Designing a nanobody against a halobacterial DUF7344 protein

An arginine stands out in this binding site, a positive charge on a short loop flanked by acidic residues, with two valines on the helix that follows. It belongs to our target, a DUF7344 domain-containing protein from Halobacteria.

Target sequence: MTASQLPKRDRRYDLLAAPRRRHLLSLLCEHDRLNLEVLTVELTAREIGVVDGSVPADARRRVRIALVHNHLPRLADHDLVAYDLQTGTIVPAEGFDALEPTVERLCDRSSTASEPAASD

Starting nanobody (VHH): QVKLEESGGGSVQTGGSLRLTCAASGRTLSIGIMGWFRQAPGKEREFVSGINYGGDWIGYADSVKGRFTISRDNAKNTVDLQMNSLKPEDTAIYYCAARSVFSTDLSESQYEYWGQGTQVTVSS

Predicted starting complex, target first:
């Protein structure tokens, strides 16, 4: 028996159990489009607690590997994101809004946790 | 929507230095490359320098190599162009530009966002 035999609600729960995947989705709500290199640097900086300055190359590489081989494929399998590794582009997929109760909480928490950008 | 704002332009004598700054605001996490173009009177706008978000790719036009240095500060969402050993030929309006996709194609058609420009004048 494999994880693929779990109920759909249990599989969605596993998808959003990772803080990194939740943060990725929150950034996508806020920015509508992400660059893979930029996302990698931002996630790494958050996880190691760097506010300014350079993010170590080793830490960036580990986060990028996880994004490319784990997180992005999982999110794409659930139709939450579409991505192109050649261009480094990450965008919401058609199912992004369809997971609304869970995604809506992430987007609302992101908006509530910080003041909106003046341009919004 | 991304907004770019240049500062630091002005007048200097030949051999002088200026530092330009471009500040990006808005939904900046889609922007993989930021850089500078310039347009001298009667000429087409040309690439000057560019830098990616991680700072491990940096490009310069041949005419400025060794004299100009580009750098970025991701915490402030700024890119600086330090211009040393300035020549009258460097006189131009300098534009900050940004693009989402990394490519070795440096043509201006690849850049999605542009600032209003800042004048740099180098006198004899």
């Amino acid at each position: 028996m494999t994880a693929s035999q779990l109920p759909k609600r249990d599989r969605r729960y596993d998808l959003l159990a990772a803080p990194r995947r939740r943060h990725l989705l929150s950034l996508l709500c806020e920015h509508d489009r992400l660059n893979l290199e930029v996302l990698t640097v931002e996630l790494t900086a958050r996880e190691i607690g760097v506010v300014d300055g350079s993010v170590p190359a080793d830490a960036r590489r580990r986060v990028r590997i996880a994004l490319v081989h784990n997180h992005l494929p999982r999110l794409a399998d659930h139709d939450l994101v579409a991505y192109d590794l050649q261009t480094g582009t990450i965008v919401p997929a058609e199912g992004f809004d369809a997971l609304e109760p869970t995604v809506e909480r992430l987007c609302d928490r992101s908006s509530t946790a910080s003041e909106p950008a003046a341009s919004d | 929507q991304v907004k770019l704002e240049e500062s630091g332009g002005g007048s200097v004598q030949t051999g002088g230095s200026l530092r330009l700054t471009c500040a990006a605001s808005g939904r900046t996490l889609s922007i993989g490359i930021m850089g500078w173009f310039r347009q001298a009177p009667g000429k087409e706008r040309e690439f000057v320098s560019g830098i990616n978000y991680g700072g491990d790719w940096i490009g310069y036009a041949d005419s400025v190599k060794g004299r100009f240095t580009i750098s970025r500060d991701n915490a402030k969402n700024t890119v600086d162009l330090q211009m040393n050993s300035l020549k009258p030929e460097d006189t131009a309006i300098y534009y900050c530009a940004a693009r989402s996709v990394f490519s070795t194609d440096l043509s201006e058609s690849q850049y999605e966002y542009w600032g209003q420009g800042t004048q740099v004048t180098v006198s004899s």

Numbering runs sequentially along each chain, not by an antibody scheme. All structures and binding effects here are computed with a model, not measured.

At the start, that arginine, target R33, meets binder S30 in CDR1 and binder S100 and E112 in CDR3. CDR1 also lies along the rest of the target loop, while CDR2 faces the target helix carrying E37, V38, V41 and E42. Each design makes one substitution in the current lead, initially the starting nanobody, and is compared with that lead.

Design 1. We begin in CDR3 with S100→G. The serine hydrogen-bonds to target R33 and, through its backbone, to target N35. Predicted binding is essentially unchanged, and the starting design remains the current lead. The variant has no reliable pose, so we cannot tell which contacts survive, but the result suggests that the serine hydroxyl contributes little overall.

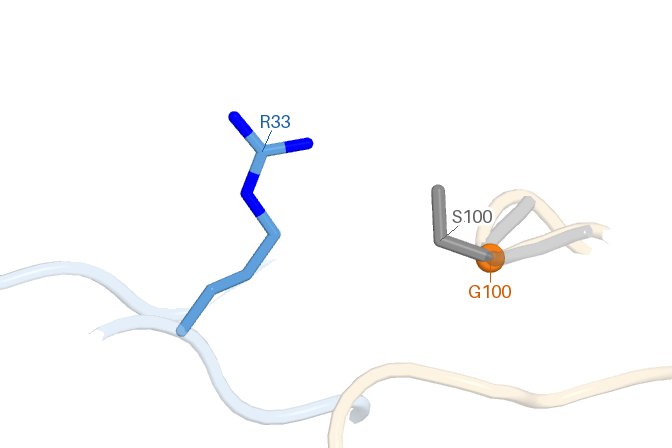
S100→G beside target R33, with the old side chain in gray, the new one in orange and the target in blue. These views use one predicted model apiece and draw its polar contacts as dashes; the description keeps to bonds found in a majority of the models.

Design 2. S30→T adds a methyl group to a CDR1 serine that rests against target R33. This design underperforms in silico, so serine stays. Its placement on the target is uncertain; one possibility is that a branched side chain fits poorly beside the target loop.

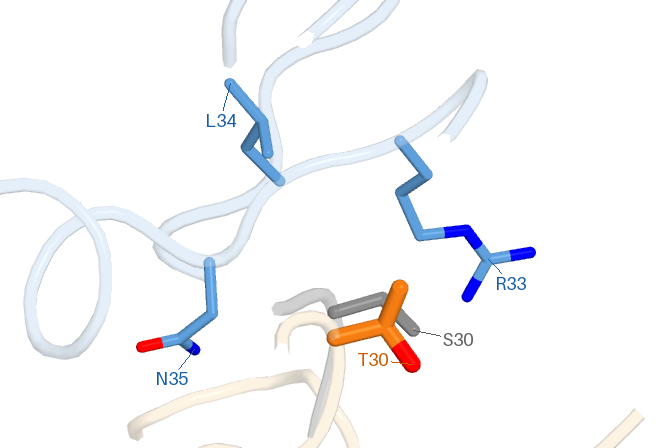
S30→T with target R33, L34 and N35.

Design 3. Next door, I31→Q puts a polar amide in place of a CDR1 isoleucine that only grazes target V38. The substitution is predicted to diminish binding and is dropped. No dependable pose emerges, and so slight a contact hardly explains the loss. The isoleucine may instead help to hold CDR1 in shape.

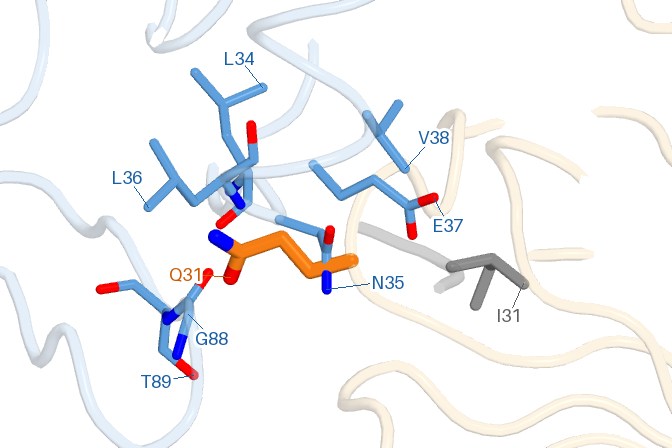
I31→Q laid onto the earlier design's pose, near target residues including L34, N35, E37 and V38.

Design 4. Y53→T shortens a CDR2 residue whose ring lies on target V38 and V41 and which hydrogen-bonds to target E42. The current lead outperforms this variant in silico. Although the new contacts cannot be assigned, threonine is probably too short to cover the valines and reach the glutamate.

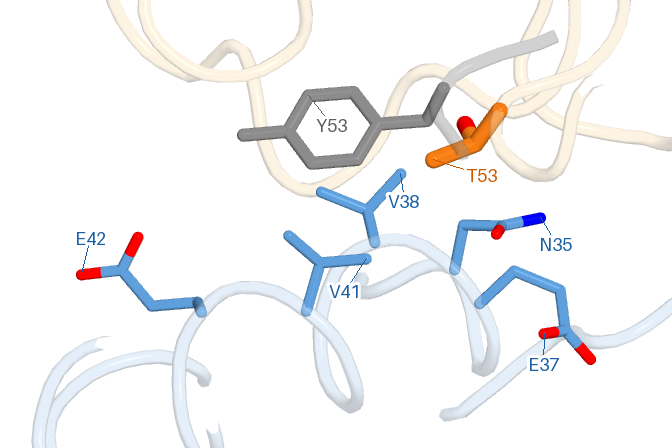
Y53→T with target N35, E37, V38, V41 and E42.

Design 5. T104→E places a negative charge at a CDR3 position that has no persistent contact with the target. The substitution is predicted to boost binding, and this design becomes the current lead. The glutamate makes no lasting contact either, so the interface contacts do not explain the gain.

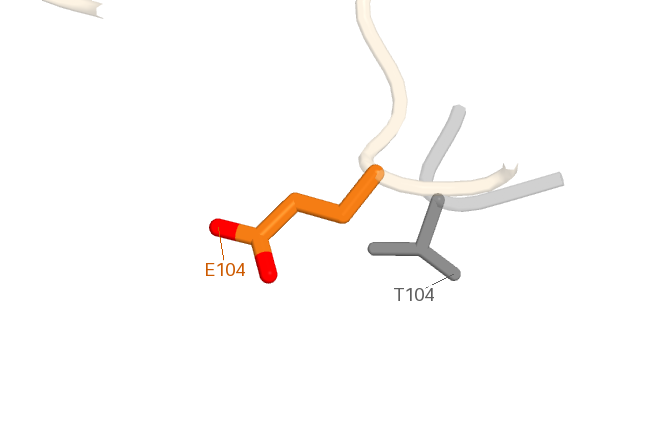
T104→E, with no target residue close enough to be drawn.

Design 6. With binder E104 carried forward, G55→E introduces a glutamate in CDR2, at a glycine that does not consistently touch the target. In silico the design underperforms, and glycine is retained. The model gives no trustworthy pose. Perhaps the turn needs the backbone freedom of glycine, or another acid is unwelcome in a loop that faces target E37.

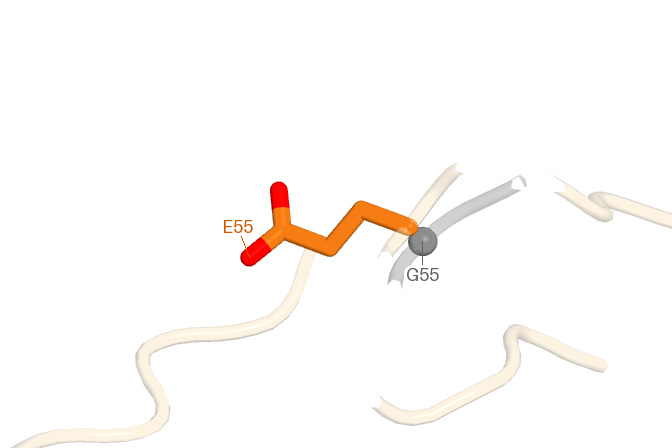
G55→E, with no target residue near enough to appear.

Design 7. L29→R alters a CDR1 leucine nestled among target L27, H31, L34, V38 and E42, with backbone hydrogen bonds to target H31 and N35. Predicted binding diminishes, so leucine stays. Arginine keeps the N35 bond and forms a salt bridge with E42, but loses the H31 bond and the packing on L27 and L34. The new charge pair apparently cannot make up for the lost hydrophobic fit.

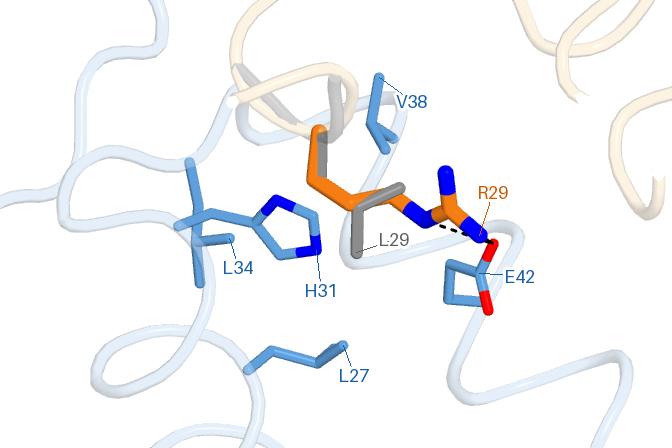
L29→R among target L27, H31, L34, V38 and E42.

Design 8. D56→S removes a CDR2 charge with mixed surroundings: in the current lead, the aspartate sits near the like charge of target E37 but forms a salt bridge with target R60. The serine design underperforms in silico and is set aside. Its pose is unresolved, but a reasonable inference is that attraction to R60 outweighs repulsion from E37.

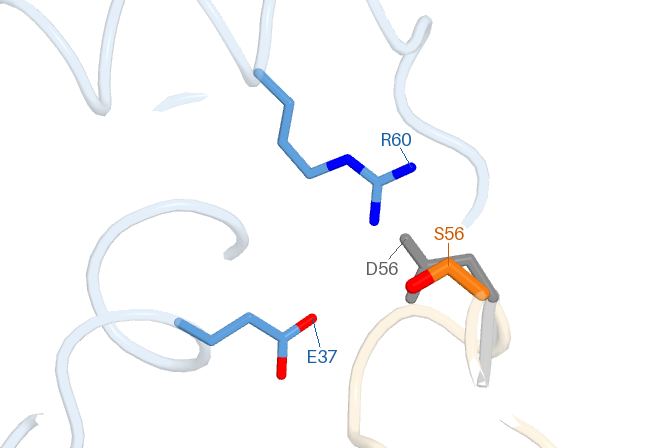
D56→S laid onto the earlier design's pose, with target E37 and R60.

Design 9. Y53→W enlarges the CDR2 ring that packs against target V38, V41 and E42 and hydrogen-bonds to E42. Binding is predicted to diminish sharply, and tyrosine is kept. The variant cannot be placed with confidence. Tryptophan lacks the hydroxyl and may be too broad for this helix face, so aromatic character alone seems insufficient.

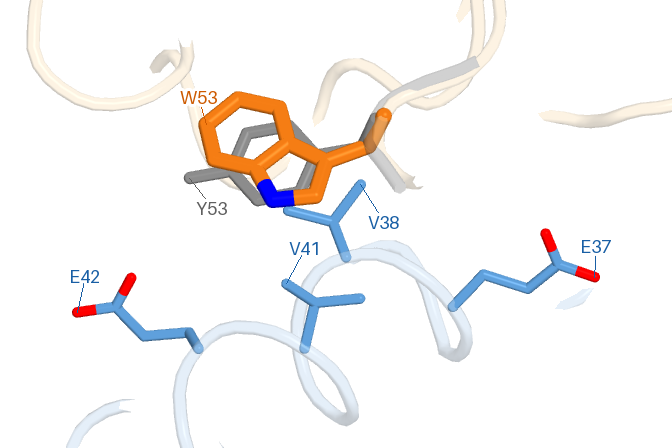
Y53→W with target E37, V38, V41 and E42.

Design 10. R27→K exchanges one positive CDR1 residue for another. In the current lead, the arginine lies against target H31 and D32 and forms a salt bridge with D32. The lysine design outperforms it in silico and takes over as the current lead. Lysine preserves both the packing and the salt bridge, so the contacts leave the gain unexplained; its smaller charged tip may simply be easier to accommodate.

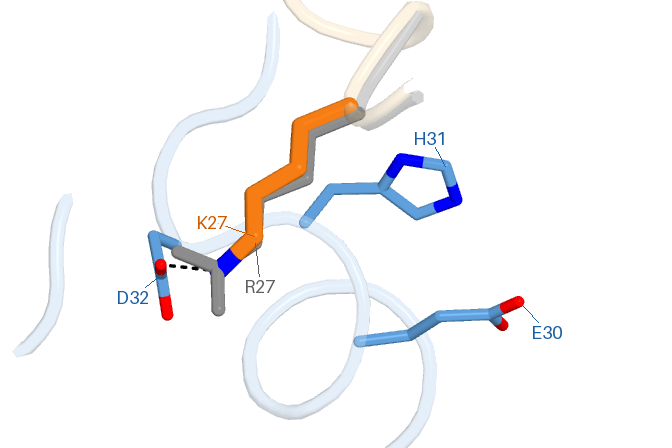
R27→K with target E30, H31 and D32.

Design 11. L29→I swaps in an isomer of the leucine that contacts target L27, H31, L34, V38 and E42 and pairs backbone to backbone with target N35. The design underperforms by a wide margin in silico and is discarded. There is no reliable pose to inspect. Since size and hydrophobicity hardly change, shape is the likely cause: isoleucine branches right next to the backbone, where it could disturb the pairing with N35.

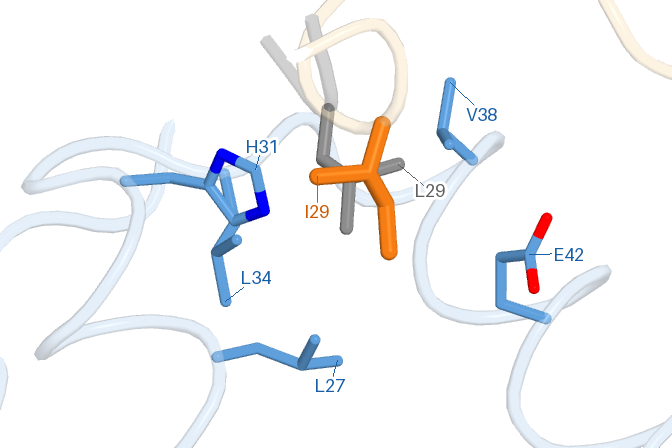
L29→I among target L27, H31, L34, V38 and E42.

Design 12. L29→Y sets a phenol ring in the same pocket, where leucine touches target L27, H31, L34, V38 and E42. This substitution is predicted to diminish binding greatly, and the current lead stands. Tyrosine retains the backbone bond to target N35 and adds a hydrogen bond to E42, but loses L34. Elsewhere, binder K27 stops packing against target D32, and binder D56 loses its salt bridge to target R60. The bulky ring probably shifts the nanobody enough to loosen other contacts.

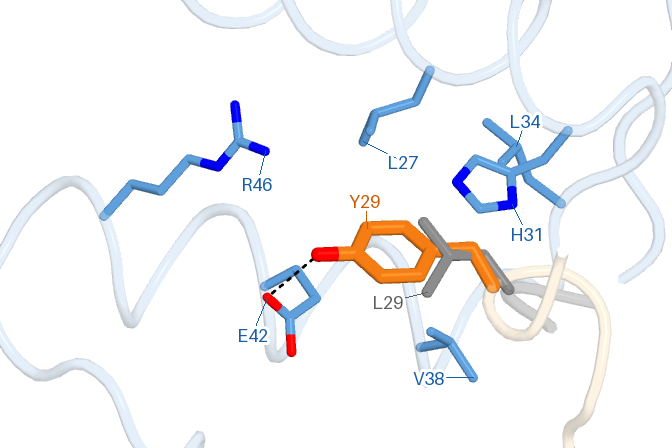
L29→Y with target L27, H31, L34, V38, E42 and R46.

Design 13. S30→T returns, now in a binder carrying K27 and E104, with the serine still resting on target R33. Again it underperforms in silico and is not kept. Threonine packs against R33 and hydrogen-bonds to it, and binder framework residue A75 gains contact with target D52, but binder L29 loses target L34. The extra methyl may nudge CDR1 out of position, at a cost that the added contacts do not repay.

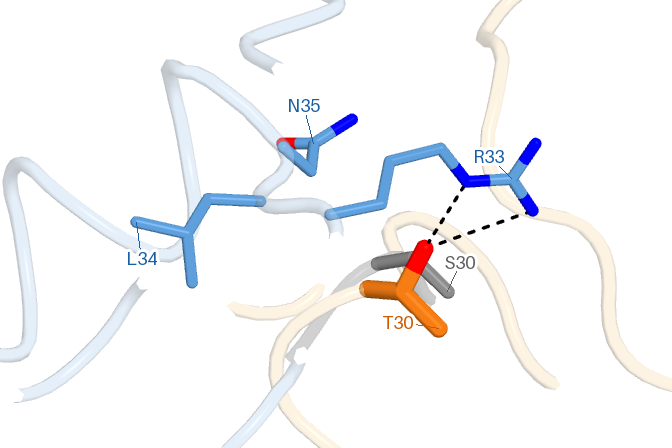
S30→T beside target R33, L34 and N35.

Design 14. Y53→M puts a flexible hydrophobic chain in place of the ring that covers target V38, V41 and E42 and hydrogen-bonds to E42. Modelled binding diminishes, so tyrosine remains. Methionine merely brushes V38. Binder L29 also loses V38, binder G54 loses its backbone hydrogen bond to target E37, and binder D56 no longer sits near E37. Together with the threonine and tryptophan results, this suggests that tyrosine's particular shape and hydroxyl help seat CDR2 on the helix.

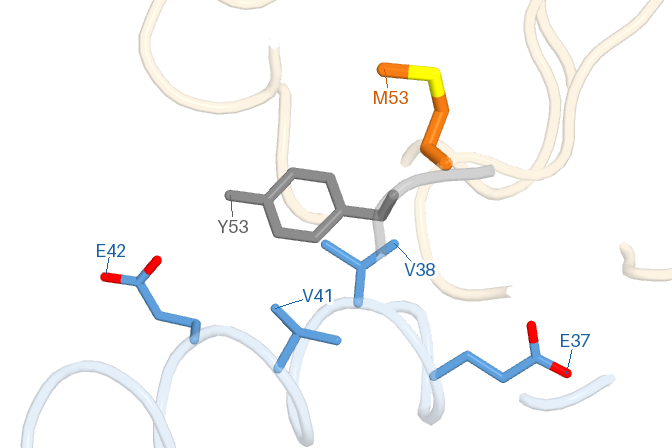
Y53→M with target E37, V38, V41 and E42.

Design 15. G32→V adds a side chain to a CDR1 glycine that only skims target N35, E37 and V38. The substitution is predicted to boost binding greatly, and the design becomes the current lead. Valine packs against those same target residues. It probably fills a gap at the start of the helix, and may also stiffen CDR1.

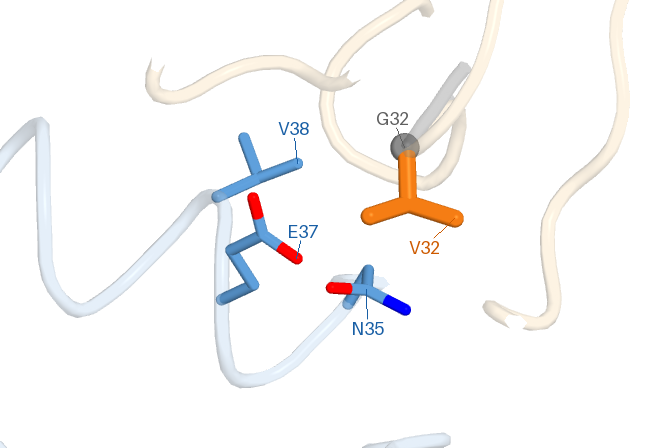
G32→V with target N35, E37 and V38.

Design 16. With binder V32 in place, L29→F puts a nonpolar ring where leucine meets target L27, H31, L34, V38 and E42. The current lead outperforms this design in silico, and leucine is retained. Phenylalanine keeps the backbone bond to target N35 and most of the packing, but misses L34, as arginine and tyrosine do. Leucine's forked tip seems to fit this pocket in a way that none of the tested replacements reproduces.

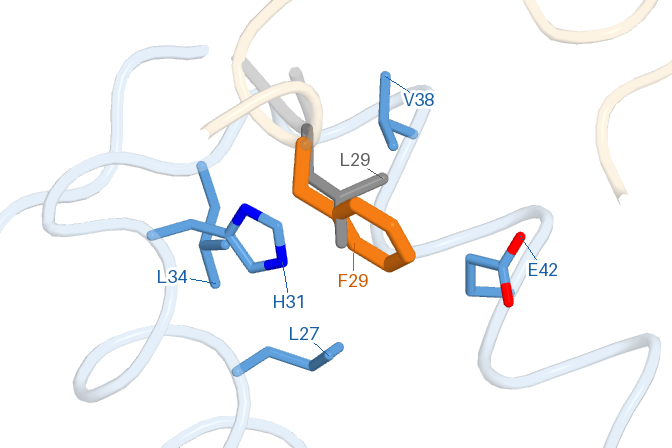
L29→F among target L27, H31, L34, V38 and E42.

The best design overall is design 15, which carries R27→K + G32→V + T104→E. It far outperforms the starting nanobody in silico, and its interface is predicted with confidence.

Final sequence: QVKLEESGGGSVQTGGSLRLTCAASGKTLSIVIMGWFRQAPGKEREFVSGINYGGDWIGYADSVKGRFTISRDNAKNTVDLQMNSLKPEDTAIYYCAARSVFSEDLSESQYEYWGQGTQVTVSS

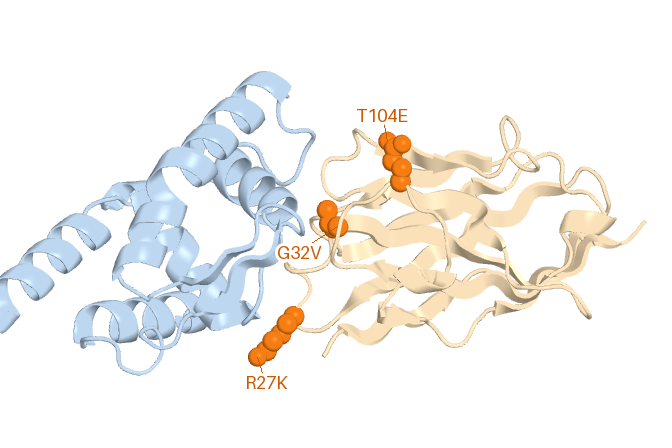
The whole final complex, with the target in pale blue, the binder in pale orange and the side chains that differ from the start as orange spheres.

What does this target want from a binder? At the centre, the predictions favor closely fitted side chains around target V38. These are leucine at binder position 29, reaching target L27 and L34; valine at binder position 32, against the start of the helix; and tyrosine at binder position 53, covering target V41 and hydrogen-bonding to target E42.

Around that centre, they favor complementary charges: binder K27 opposite target D32, and binder D56 opposite target R60. The modelled interface also pairs binder E112 with target R33, binder N52 and G54 with target E37, and binder V101 with target T87, though these positions are untested. Binder S30, I31 and G55 are preferred to the alternatives tried, position 100 tolerates glycine, and E104 is favored for reasons the contacts do not reveal.

The predictions argue against branching next to the backbone at binder positions 29 and 30, a ring or an arginine at 29, replacing the tyrosine at 53, adding an acid at 55 and removing the one at 56. They also caution against gaining a hydrogen bond or salt bridge at the expense of packing on target L34.